# Fitting a minibinder to a ribbon-helix-helix protein

A methionine sits amid the hydrophobic side chains of our target's last helix, with a glycine beside it and charged residues around the edges. The target is a bacterial ribbon-helix-helix CopG domain-containing protein, and an 85-residue minibinder addresses this surface mainly with its first and third helices. Every structure and binding effect here is computed rather than measured.

Target: MSPFDSHHRMVSIKFRADDYLDLKAAAEKVDKPVSNFAREIVLDKIHDRPGTIKNYIKFLDARVASNFKRISEISPVREVEIKVLKGENSIFIGMKKLLKKIL

Starting binder: SRDDDDDDDDDEEEELLAEFLRQAARIARELLDNELSARRLERGADELERIADIIERELKDPERARALRFIADIFRDLARELRRR

Structure prediction before any mutation:
Amino acid sequence: MSPFDSHHRMVSIKFRADDYLDLKAAAEKVDKPVSNFAREIVLDKIHDRPGTIKNYIKFLDARVASNFKRISEISPVREVEIKVLKGENSIFIGMKKLLKKIL
Amino acid sequence: SRDDDDDDDDDEEEELLAEFLRQAARIARELLDNELSARRLERGADELERIADIIERELKDPERARALRFIADIFRDLARELRRR
Repeated sequence: MSPFDSHHRMVSIKFRADDYLDLKAAAEKVDKPVSNFAREIVLDKIHDRPGTIKNYIKFLDARVASNFKRISEISPVREVEIKVLKGENSIFIGMKKLLKKIL
Repeated sequence: SRDDDDDDDDDEEEELLAEFLRQAARIARELLDNELSARRLERGADELERIADIIERELKDPERARALRFIADIFRDLARELRRR
């Protein structure tokens, strides 16, 4: 056994025949090999990817709201500070859109 | 007028900050417009961290630098997820 194989490990999983056919049909609908499709499902479950992404989105929403509030509170003659806060919000909104795309 | 020199320096630094933030926003939009990959996410994180270093060191704005570093951290987390697949 090579120590360089430490990056990957094999797991054998047995399915009932009808369950396997359902898994294969689902994988074919997204044009993926069955093993790749099954691995993605297991990894999504283990890492709670949707929950992690939702927490990032909540934080970004809070930052955007905070910056809009700061803009509403400062004098309009502070044009460059308003530009900076809007610029920061543009980054947060863009990141939120990316996270929603991959959710 | 004797106040002009100090006011000019502050305005220039704020305009530079705004320009760096627009550059950071373009990085995020470019990732939205293209196929995601771990490599692109890692490059985006590197670029954001370089901008954050400039903002913190040269423009003395650690709050904005931390915001960009938070975004870079998200990019690296997503890249790690893609490499696990």

Mutations are always in the binder. Each mutant is compared with the working design, the best one so far.

1. Is A24L+R85K an upgrade? No, a predicted downgrade. Binder Ala24 rests against target Ile91, while the binder's terminal Arg85 forms salt bridges with target Glu40 and Asp44. Leucine may crowd the first spot, and lysine offers fewer hydrogen bonds at the second, but the mutant has no reliable pose to check.

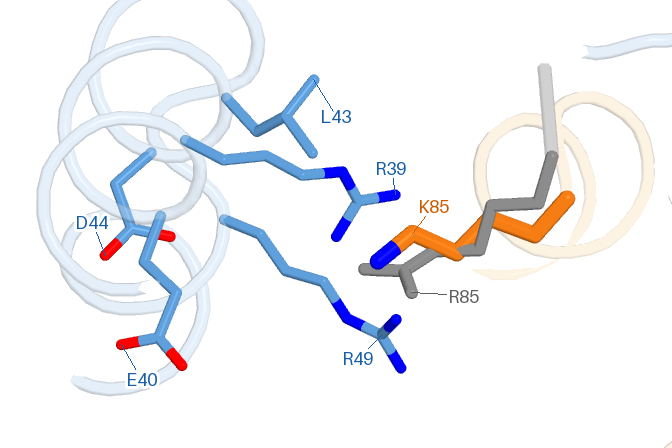
R85K near target Glu40, Asp44 and Arg49, with the old side chain gray, the new one orange and target residues blue. Only one of the repeated predictions is pictured each time, with dashes for its possible hydrogen bonds; some don't hold up in repeat predictions, and the text doesn't count them.

2. Does L36M+R64K enhance binding? No, it sharply reduces predicted binding. The binder's loop residue Leu36 lies on target Leu98, and its Arg64 pairs with target Glu88. Both swaps keep the general chemistry, so shape may matter, though the uncertain pose implicates neither in particular.

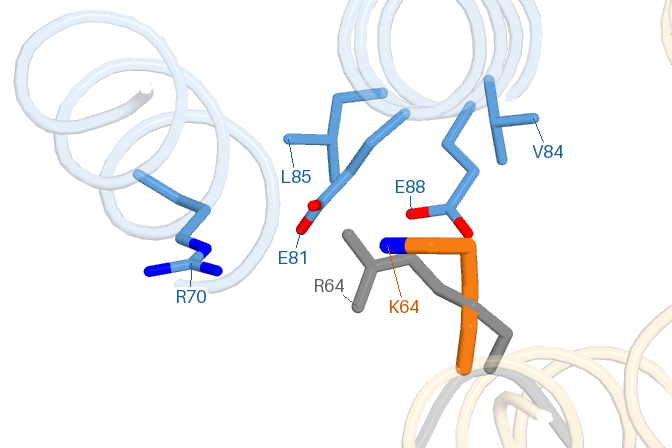
R64K among target Glu81, Val84, Leu85 and Glu88.

3. Would one expect E14L+R84A to bind less well than the working design? Yes, weaker binding is expected. Binder Glu14 touches target Val80, and binder Arg84 leans on target His47. Alanine probably cannot reach that histidine, but no dependable complex emerges to separate the two effects.

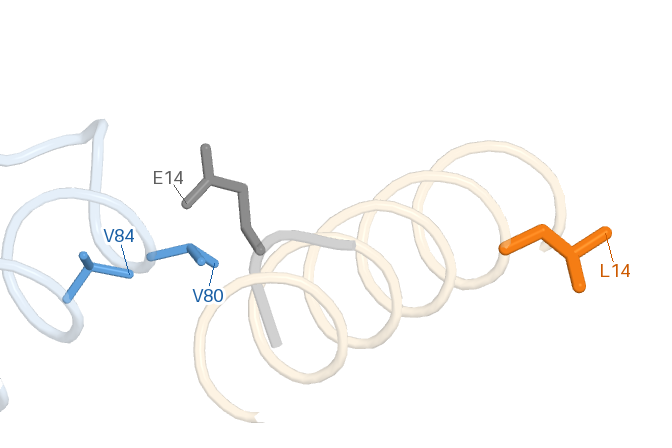
E14L beside target Val80 and Val84, overlaid on the earlier design's pose.

4. Is A18D+E63D harmful or helpful? Harmful, the prediction suggests. Binder Ala18 sits against target Lys83, while binder Glu63 has no lasting contact. Aspartate might pair with the lysine, but it is also a poorer helix former than either original residue. The mutant's placement is unresolved.

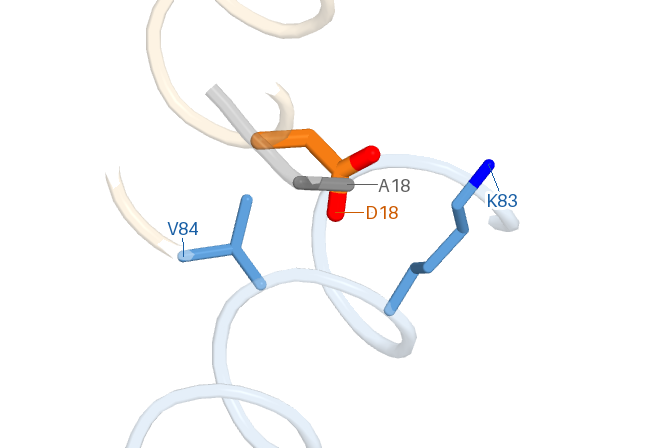
A18D next to target Lys83 and Val84.

5. Is complex formation favoured or disfavoured by L21E+R85H? Strongly disfavoured, computationally. Binder Leu21 nestles among target Val84, Gly87 and Ile91, where a carboxylate would probably be costly to bury. Histidine at binder position 85 also gives up a dependable positive charge. Either could explain the lack of a convincing pose.

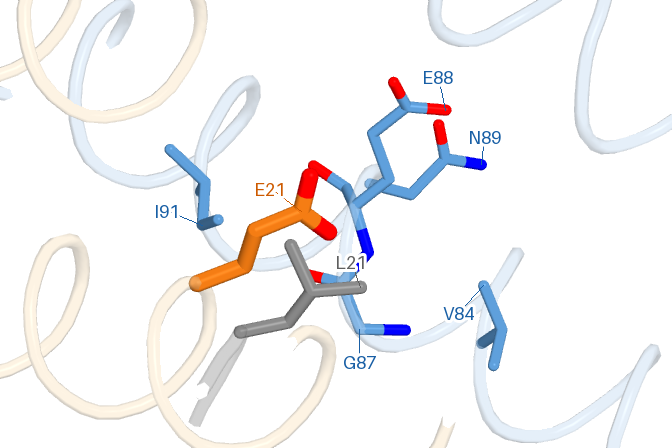
L21E near target Val84, Gly87 and Ile91, overlaid on the earlier design's pose.

6. How does E15L+R29V+A67G change affinity? It is predicted to raise it, and this mutant becomes the working design. Binder Leu15 forfeits a salt bridge to target Lys83, and binder position 29 has no steady contact before or after. Binder Gly67 only grazes target Phe92, where alanine had packed. Binder Phe70 gains target Leu60, but several first-helix contacts disappear. These changes do not explain the gain.

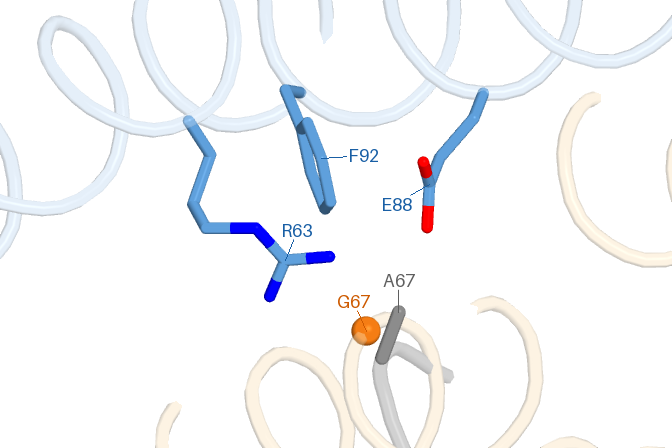
A67G facing target Arg63, Glu88 and Phe92.

7. Is L68I+F75E an upgrade? No, a steep predicted downgrade, with no trustworthy pose. Binder Leu68 only brushes target Ile91, whereas binder Phe75 presses on target Met95. Putting a charge against that methionine is the likelier problem, although isoleucine may contribute.

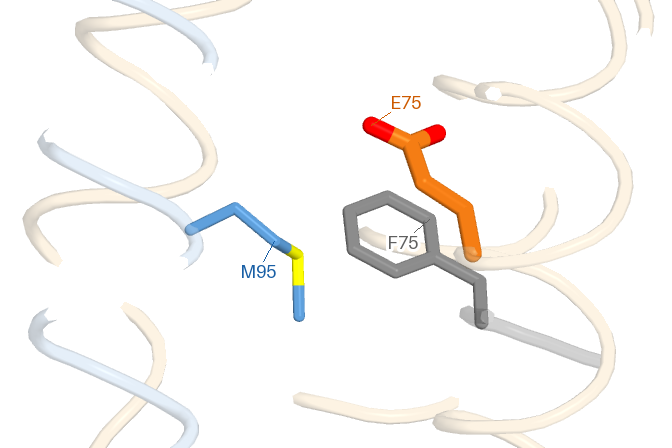
F75E by target Met95, overlaid on the earlier design's pose.

8. Does E14L alone enhance binding? No, predicted binding drops heavily. Leucine looks like a natural partner for target Val80, which binder Glu14 touches, yet the mutant finds no well-defined position on the target. The contacts offer no explanation.

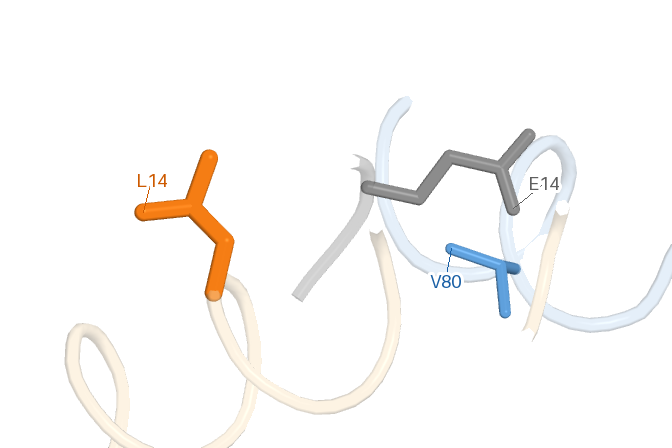
E14L beside target Val80, overlaid on the earlier design's pose.

9. Would one expect F75L to bind less well? No, better binding is expected, and the mutation is kept. Binder Leu75 contacts target Met95 just as phenylalanine did. Meanwhile binder Ala24, Leu31 and Leu32 pick up target Ile91, Leu98 and Lys97, respectively. A smaller side chain that is still hydrophobic may let the first helix settle closer.

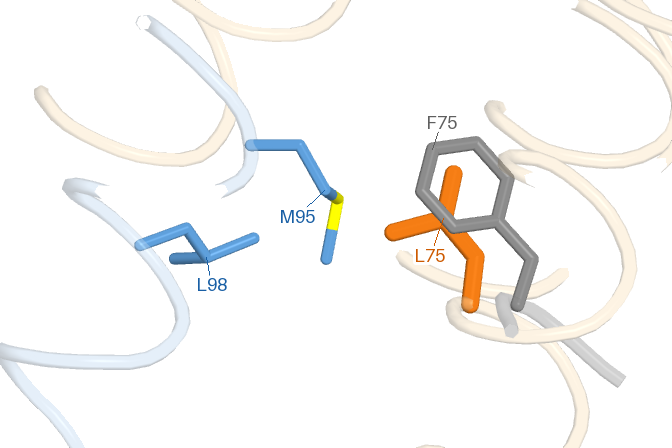
F75L with target Met95 and Leu98.

10. Is R85H on its own harmful or helpful? Very harmful, by prediction. Binder Arg85 bridges to target Glu40 and Asp44 and makes a backbone hydrogen bond with target Arg39. Histidine merely touches Glu40, and the pose shifts. Being shorter and mostly neutral, it probably cannot serve this acidic pair.

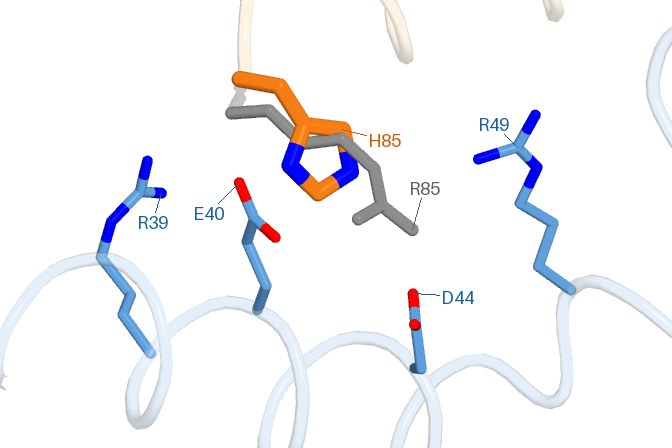
R85H near target Arg39, Glu40, Asp44 and Arg49.

11. Is complex formation favoured or disfavoured by E14L+A28I? Favoured in the prediction, so both mutations join the working design. Binder Leu14 now covers target Val84 as well as Val80. Binder Ile28 extends from target Gly94 to Met95, plausibly filling the room above the glycine. Since E14L fared badly before, its effect may depend on Ile28 or Leu75, or Ile28 may outweigh its cost. A28I is never tested alone.

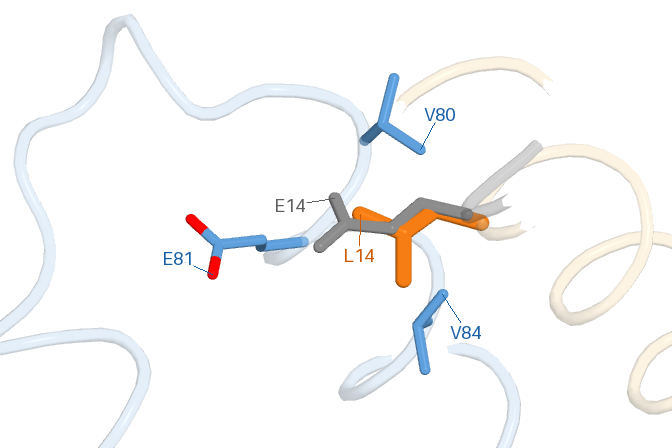
E14L with target Val80, Glu81 and Val84.

12. How does D11E+G67R change affinity? It is predicted to lower it greatly. Binder Glu11 sits more firmly on target Val80 than aspartate did. Binder Arg67 reaches target Phe92 and forms a salt bridge with target Glu88, but also approaches the positive target Arg63, which glycine only skimmed. Repulsion or crowding may outweigh the new contacts, though D11E could share responsibility.

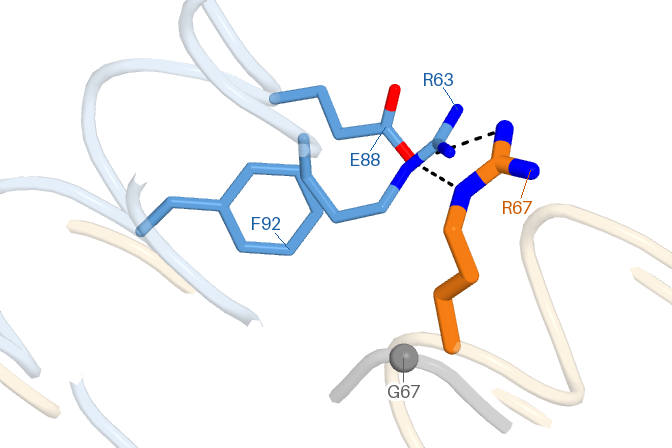
G67R among target Arg63, Glu88 and Phe92.

13. Is L32V+L48V an upgrade? No, a major predicted downgrade. Binder Val32 keeps target Lys97, Leu98 and the backbone hydrogen bond to Lys101, but loses leucine's contact with Gly94. Position 48, in the binder's second helix, has no steady target contact either way. Shorter reach, or valine's weaker helix preference at both sites, may be responsible.

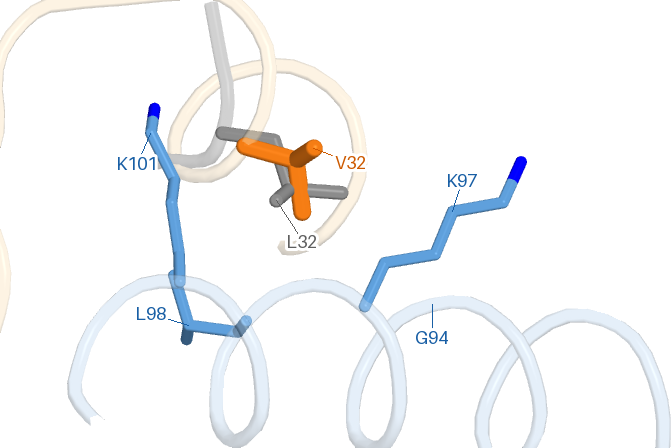
L32V beside target Gly94, Lys97, Leu98 and Lys101.

14. Does I28F enhance binding? No, predicted binding is about the same, so isoleucine stays. Binder Phe28 adds target Ile91 and Leu98 to the existing Gly94 and Met95 contacts. However, binder Leu21 loses target Glu88 and binder Leu32 loses target Gly94, so the ring seems to redistribute packing without improving it.

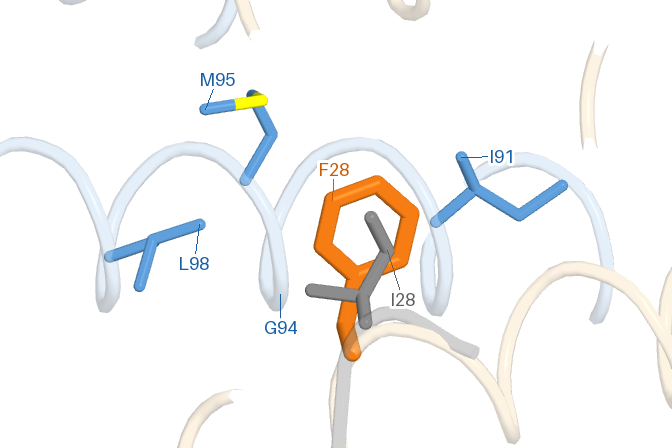
I28F with target Ile91, Gly94, Met95 and Leu98.

15. Would one expect D11E+V29M+L32V to bind less well? Yes, much weaker binding is expected. Binder Glu11 again settles on target Val80, and binder Met29 reaches target Lys97, which valine did not. Binder Val32 again misses target Gly94. D11E and L32V have each appeared in two poor mutants, making both suspects, but neither is isolated.

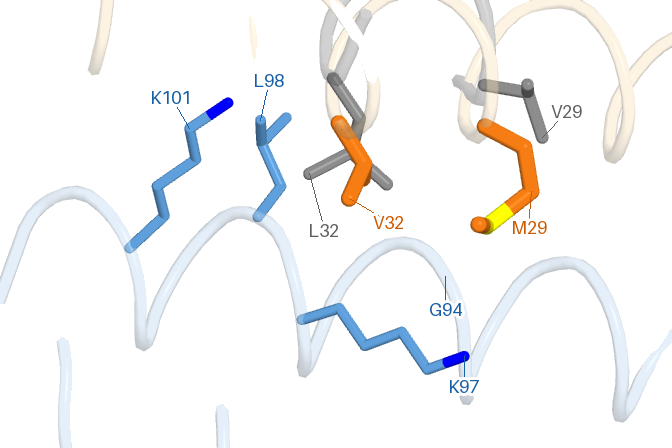
L32V and V29M near target Gly94, Lys97, Leu98 and Lys101.

16. Is D77H harmful or helpful? Neither, as modelled, and aspartate stays. Binder Asp77 has a salt bridge to target Arg49 and a hydrogen bond to target Tyr56, while histidine only brushes target Thr52 and Tyr56. Those polar bonds may be worth little, or their loss may be offset because binder Glu81 no longer sits close to the like-charged target Asp44.

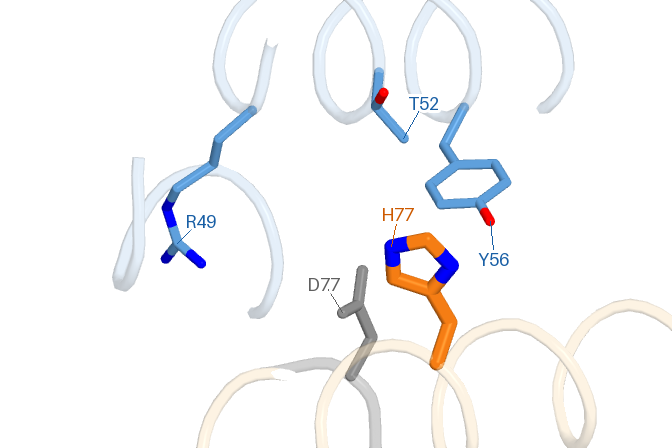
D77H near target Arg49, Thr52 and Tyr56.

The best design overall is mutant 11, carrying E14L+E15L+A28I+R29V+A67G+F75L. Its interface is confidently modelled, and it is predicted to bind far better than the starting binder.

Final binder: SRDDDDDDDDDEELLLLAEFLRQAARIIVELLDNELSARRLERGADELERIADIIERELKDPERARGLRFIADILRDLARELRRR

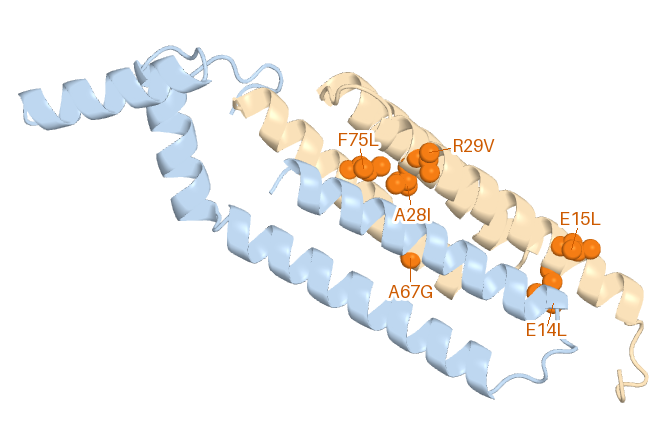
The final complex, with the target pale blue, the binder pale orange and side chains that differ from the start as orange spheres.

The predictions favour a continuous hydrophobic face along the target's last helix. Binder Leu14 and Leu21 cover the stretch from target Val80 to Ile91, although Leu14 succeeds only in company. Binder position 28 takes isoleucine or phenylalanine over target Gly94 and Met95, and binder Leu32 and Leu36 continue onto target Leu98. From the third helix, binder Phe70, Ile71 and Ile74 cover target Tyr56, Phe59, Phe92 and Met95. At binder position 75, leucine is preferred to phenylalanine.

At the edges, the predictions favour keeping binder Arg64 by target Glu88 and a small residue at binder position 67, while position 77 is more forgiving. Binder Arg85 is preferred to histidine, though its salt bridges are absent from the final model. On the evidence of combined mutants, avoid acids at binder positions 21 and 75, arginine at 67 and valine at 32.